Student: What is the target, and where does the binder sit?

Tutor: It is a DUF1874 domain-containing protein from Methylovulum psychrotolerans. The binder, a nanobody, sits on a site made mostly of loops, with some strand and helix. Every structure and outcome here is computed, and none is measured.

Student: Here is the target: MCAQKPLTYIINSPILTNYGIWSFDGPLSVEAAKTFLADSFISAVGHTATAQFLSQLLGISISANRVQITLAPGDRALVLCLKTRLQEGRVLNAEEMAVIPYEIGLITRRQ

And the starting nanobody, numbered sequentially rather than by an antibody scheme: DVQLVESGGGLVQPGGSLRLSCAASESISNLNHMAWYRQGPGEQRELVAVIYNDGRKIYADSVKGRFTISRDNAKNMVYLLMSNLRPEDTAVYYCNRGENGPWGQGTQVTVSS

Structure prediction before any mutation:
Amino acid sequence: MCAQKPLTYIINSPILTNYGIWSFDGPLSVEAAKTFLADSFISAVGHTATAQFLSQLLGISISANRVQITLAPGDRALVLCLKTRLQEGRVLNAEEMAVIPYEIGLITRRQ
Amino acid sequence: DVQLVESGGGLVQPGGSLRLSCAASESISNLNHMAWYRQGPGEQRELVAVIYNDGRKIYADSVKGRFTISRDNAKNMVYLLMSNLRPEDTAVYYCNRGENGPWGQGTQVTVSS
């Protein structure tokens, strides 16, 4: 059987919607994150401001999309992790996001 | 250089249907996935649907249940069947391998009474 290449996503929340064995690695440097996105990826970032922030941070065009994704074994997702608590319902603009501490994580579905 | 050419757009009434086509200059059987995007007036380009080599499909929430993506590897074609079209589906539609360019000229879909 010909092996499928792992799919790479970028997402703004580490929400797992299916059971499995997962790893959550990080924090990644910006350069490491750019490497994971260098070939081909799908954006499941749902907010425009987050997508704009990530685009500026990574130097890569990242669109905002409202999609539901399910990772198969081997698939990976880069995750933006904000290092502060936000009030419920608060949506930040790009300038507000730029001053918030953040980390980039990597979620991998192992099984 | 893989070149992708979109076609099949046009003017259609609400509730109507269209099938968009994407012709690739090279074999698509080696590509992990293909996608349709769209860009409405004054809007950013957004993902519409993805089809993967393993048969998985992803749809934007706004089109789920109305649009169907498919591929024909023998003809190097990717299709987007659009049903029950709404005015908010008005956009230029593009096919691509994901977020990375280059982008073609796209095909215009206009849904209007």

In the nanobody, what do arginine in place of Tyr52, phenylalanine in place of Arg56 and valine in place of Ile58 do to the complex's strength?

Tutor: Nothing notable is predicted. In CDR2, Tyr52 lies against target Leu7 and hydrogen-bonds to target Tyr9, while Arg56 forms a salt bridge with target Asp75. Those contacts go, but Arg52 takes over the bridge, which may compensate. Phe56 rests on target Thr70, and the shorter Val58 only grazes target Val67.

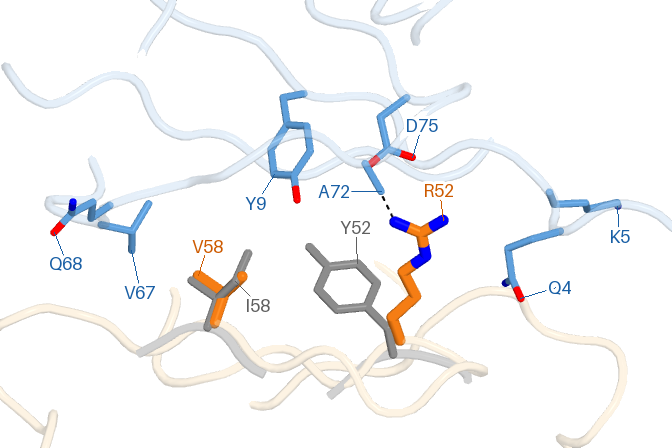
Arginine in place of Tyr52 and valine in place of Ile58 near target Tyr9, Val67 and Asp75, with old side chains gray, new ones orange and target residues blue. Only one of the repeated predictions is pictured each time, with dashes for its possible hydrogen bonds; a bond that most other predictions lack is treated as absent in the text.

Student: Would you expect serine in place of Asn30 to destabilise the complex?

Tutor: No, predicted stability stays about the same. Neither residue at this CDR1 position keeps contact with the target.

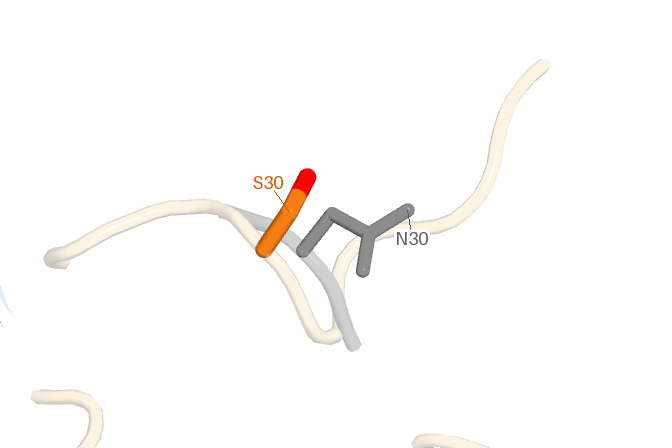
Serine in place of Asn30, with no target residue close enough to draw.

Student: Say whether glutamate in place of Arg56 raises binding.

Tutor: It doesn't; predicted binding falls sharply. Arg56 pairs with target Asp75 and hydrogen-bonds to the backbone of target Thr70. This candidate cannot be reliably placed, plausibly because glutamate sets one negative charge against another.

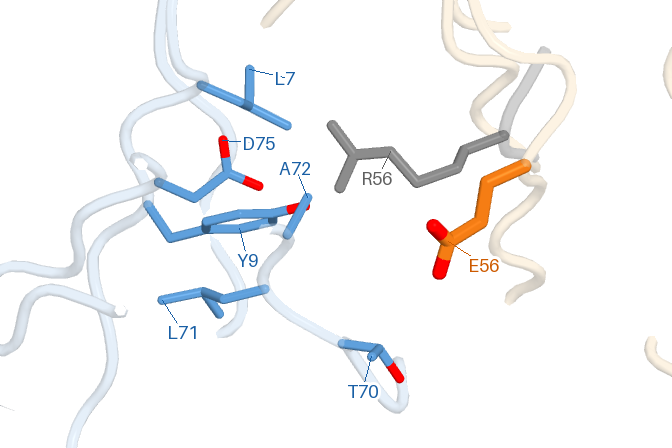
Glutamate in place of Arg56, near target Thr70 and Asp75.

Student: Choose a label for proline in place of Asn32 with serine in place of Asn53: beneficial, detrimental or neutral.

Tutor: Neutral, as modelled. In CDR1, proline loses Asn32's hydrogen bond to the backbone of target Lys5. In CDR2, Ser53 hydrogen-bonds to target Gln4, where Asn53 only packed, perhaps offsetting that loss.

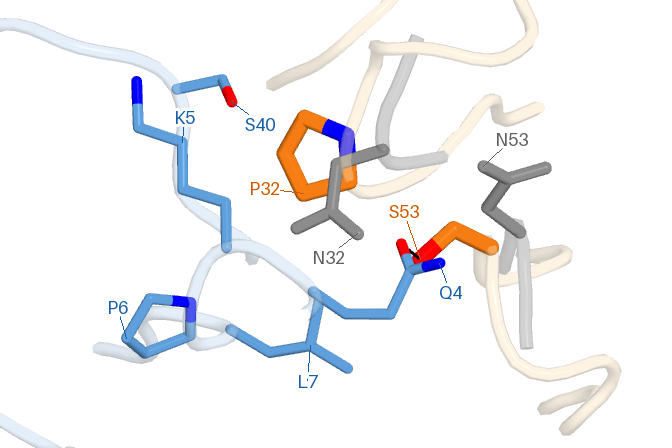
Proline in place of Asn32 and serine in place of Asn53, near target Gln4 and Lys5.

Student: Does the nanobody bind better with isoleucine in place of Asn32 and aspartate in place of Asn100?

Tutor: No, it is predicted to bind far worse, with no dependable arrangement. Asn100 in CDR3 hydrogen-bonds to the backbone of target Asp39. An aspartate might be repelled there, though the edits cannot be separated.

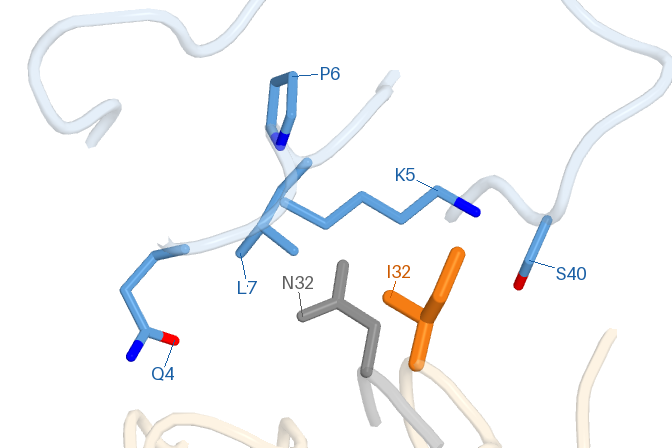
Isoleucine in place of Asn32, near target Lys5 and Leu7.

Student: What do isoleucine in place of Asp54 and arginine in place of Tyr59 do to the complex's strength?

Tutor: They are predicted to weaken it. In CDR2, Asp54 rests against target Gln4, which isoleucine hardly reaches. Position 59 skims target Val67 either way, so the contacts explain little.

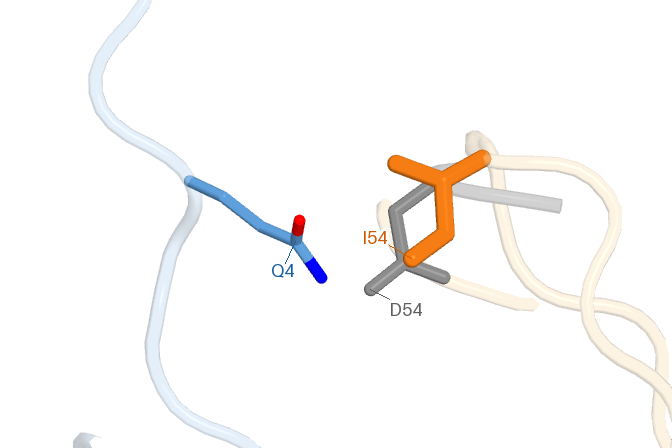
Isoleucine in place of Asp54, near target Gln4.

Student: Would you expect phenylalanine in place of Tyr52 and aspartate in place of Gly98 to destabilise the complex?

Tutor: Yes, severe destabilisation is predicted, and the placement is uncertain. Phenylalanine lacks the hydroxyl for bonding to target Tyr9, while aspartate brings charge beside the hydrophobic target residues Phe41 and Ile42. Either could be responsible.

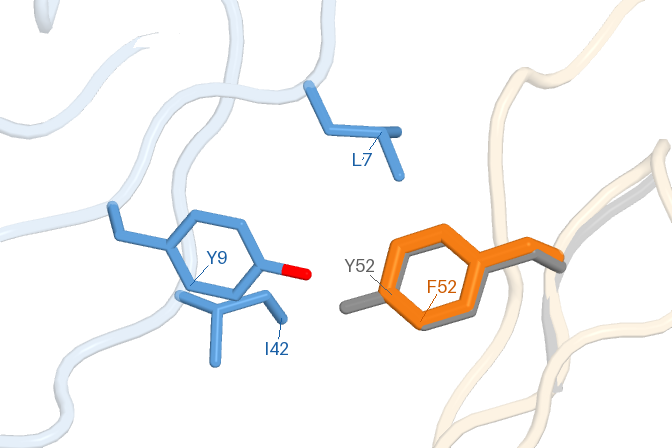
Phenylalanine in place of Tyr52, near target Leu7, Tyr9 and Ile42.

Student: Say whether arginine in place of Asn32 with leucine in place of Ile58 raises binding.

Tutor: It doesn't; computed binding is flat. Arg32 loses the backbone hydrogen bond but still lies along target Lys5 and Leu7. Leu58 keeps the hydrophobic contact with target Val67 and also reaches target Ile69.

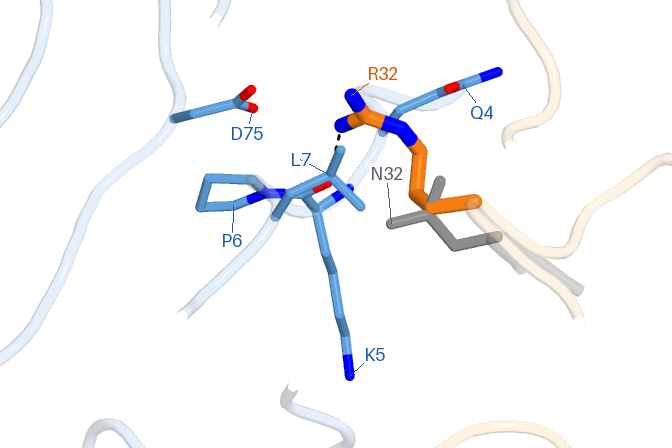
Arginine in place of Asn32, near target Lys5 and Leu7.

Student: Is alanine in place of Asn32 with phenylalanine in place of Tyr59 beneficial, detrimental or neutral?

Tutor: Neutral, by prediction. Ala32 only brushes target Lys5 and Leu7, and position 59 stays peripheral. Binder His33 gains packing against target Ser40 and Phe41, while binder Asn53 leaves target Gln4. Asn32 seems dispensable.

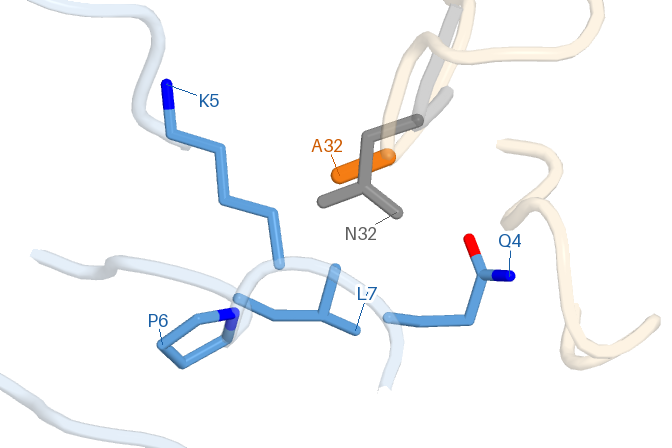
Alanine in place of Asn32, near target Lys5 and Leu7.

Student: Is binding better with glutamine in place of Asp54 and leucine in place of Arg56?

Tutor: No, modelled binding is much worse, and no trustworthy fit emerges. Leucine cannot form the salt bridge to target Asp75, a likely cause, although the glutamine may contribute.

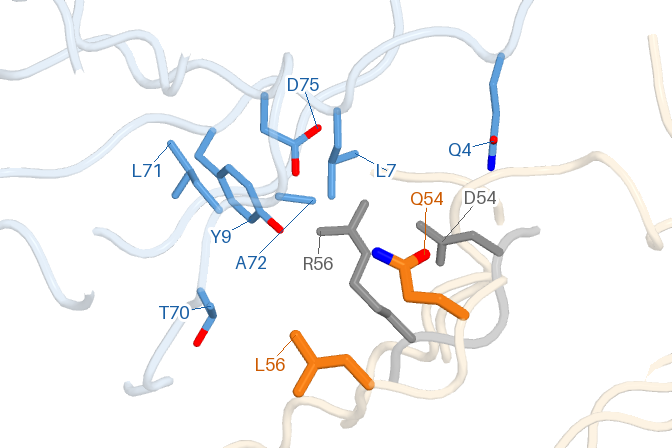
Leucine in place of Arg56 and glutamine in place of Asp54, near target Gln4 and Asp75.

Student: What do isoleucine in place of Arg56, leucine in place of Glu99 and tyrosine in place of Asn100 do to the complex?

Tutor: They weaken the predicted complex greatly, leaving its geometry unsettled. Nonpolar side chains can replace neither Arg56's salt bridge nor Glu99's hydrogen bonds to target Ser63, and Asn100's bond is also at risk. No single edit can be blamed.

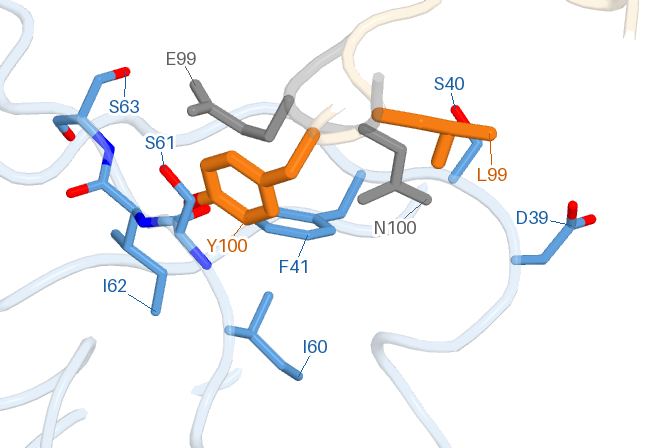
Leucine in place of Glu99 and tyrosine in place of Asn100, laid onto the earlier design's pose near target Asp39, Phe41 and Ser63.

Student: Would you expect leucine in place of Tyr59 and glutamine in place of Glu99 to destabilise the complex?

Tutor: Yes, a large loss is expected, with no reliable placement. Tyr59 scarcely meets the target, whereas Glu99 in CDR3 engages target Phe41, Ser43 and Ser63. That casts suspicion on the glutamine without isolating it.

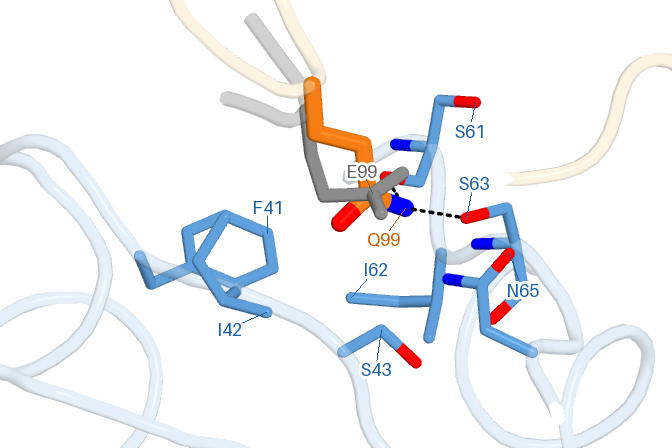
Glutamine in place of Glu99, near target Phe41, Ser43 and Ser63.

Student: Say whether phenylalanine in place of His33 with glutamine in place of Glu99 raises binding.

Tutor: It doesn't; it lowers predicted binding. Phe33 in CDR1 trades a hydrogen bond to target Ser40 for packing. Gln99 still bonds to target Ser63 but no longer to its backbone, perhaps because an amide is a weaker acceptor than a carboxylate.

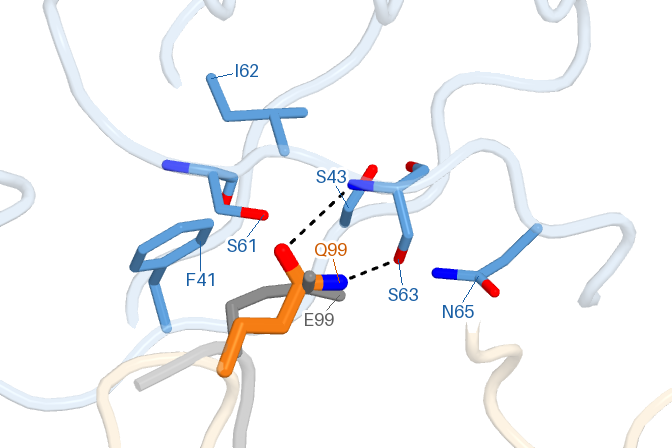
Glutamine in place of Glu99, near target Phe41 and Ser63.

Student: Choose a label for leucine in place of Ser29 with asparagine in place of Tyr52: beneficial, detrimental or neutral.

Tutor: Beneficial, as predicted, so this candidate replaces the start as the best design so far. Asn52 keeps contact with target Leu7 but lacks the bond to target Tyr9, and position 29 has no lasting contact either way. The contacts don't explain the gain.

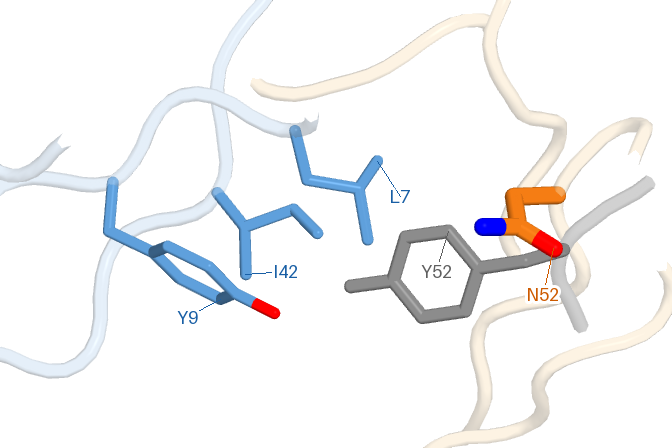
Asparagine in place of Tyr52, near target Leu7 and Tyr9.

Student: Does that design bind better with serine in place of Asn52?

Tutor: Yes, predicted binding improves, and serine joins the best design so far. It also touches target Leu7. Elsewhere, binder Asn100 gains a hydrogen bond to the backbone of target Ser61, and binder Glu99 leaves target Ser43. A smaller residue may let the nanobody settle differently.

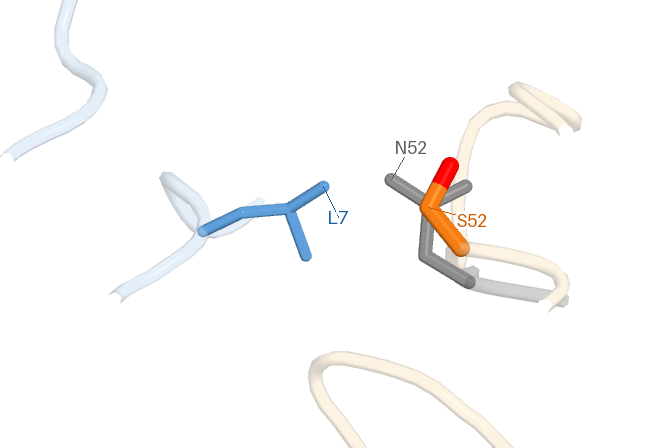
Serine in place of Asn52, near target Leu7.

Student: What does glycine in place of Ser52 do to the complex's strength?

Tutor: Nothing notable in the prediction, so serine stays. Glycine loses the contact with target Leu7, suggesting that small size matters more here than that contact.

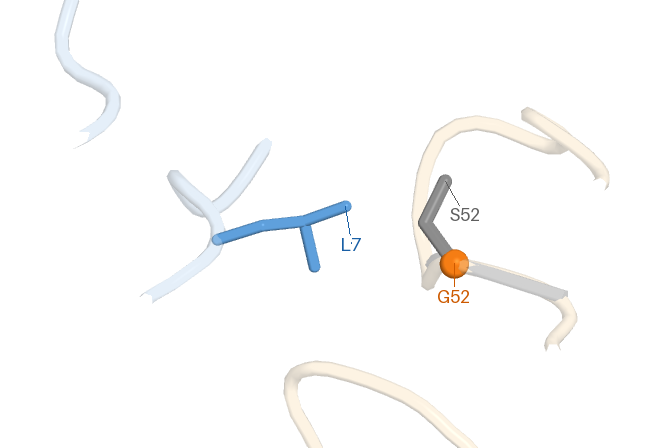
Glycine in place of Ser52, near target Leu7.

Student: Would you expect proline in place of Asn32, phenylalanine in place of His33 and glycine in place of Asp54 to destabilise the complex?

Tutor: No, it is predicted to be stabilised, and all three edits are kept. Pro32 stays against target Lys5 but loses a hydrogen bond to the backbone of target Pro6. Phe33 covers target Leu7, Ser40, Phe41 and Ile42, as histidine does in the preceding design, and may suit this largely hydrophobic patch better.

Gly54 nearly lets go of target Gln4, while binder Asn53 gains hydrogen bonds to the backbones of target Ala3 and Lys5, possibly helped by glycine's flexibility. The backbone of binder Arg97 also regains its bond to target Ser40. The credit belongs to the combination.

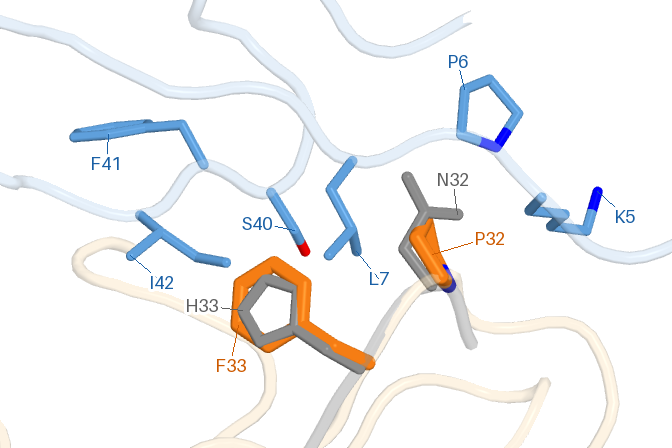
Phenylalanine in place of His33 and proline in place of Asn32, near target Lys5, Leu7, Phe41 and Ile42.

Student: Which design is best overall?

Tutor: The one carrying Leu29, Pro32, Phe33, Ser52 and Gly54, which is predicted to bind far better than the start. Its interface is modelled with confidence, and Leu29 now touches target Cys2.

Its sequence: DVQLVESGGGLVQPGGSLRLSCAASESILNLPFMAWYRQGPGEQRELVAVISNGGRKIYADSVKGRFTISRDNAKNMVYLLMSNLRPEDTAVYYCNRGENGPWGQGTQVTVSS

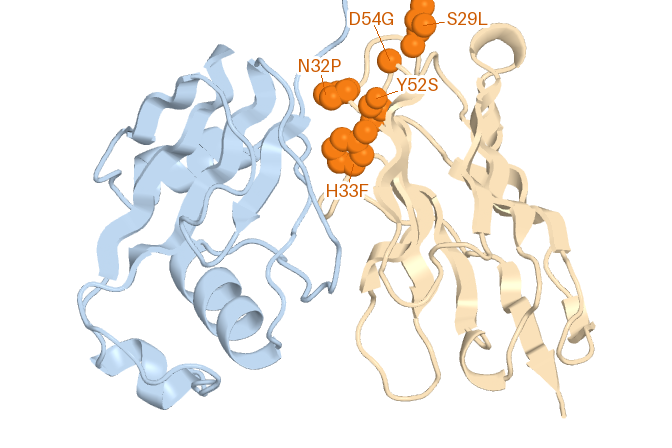
The whole final complex, with the target pale blue, the binder pale orange and side chains that differ from the start as orange spheres.

Student: So what does this target want from a binder?

Tutor: The predictions favor a positive charge facing target Asp75, supplied by binder Arg56, and glutamate at binder position 99 bonding to target Ser63. They favor a small residue at 52 beside target Leu7. Phenylalanine at 33 suits the patch around target Phe41 and Ile42, at least together with proline at 32 and glycine at 54. Framework Leu47 and Asp61, never edited, bond through their backbones to target Asn65 and Arg66.

The predictions argue against an acid at binder position 56, or removing its arginine without another partner for target Asp75. Less certainly, since those edits come in combinations, they discourage replacing Glu99 or putting aspartate at 98 or 100.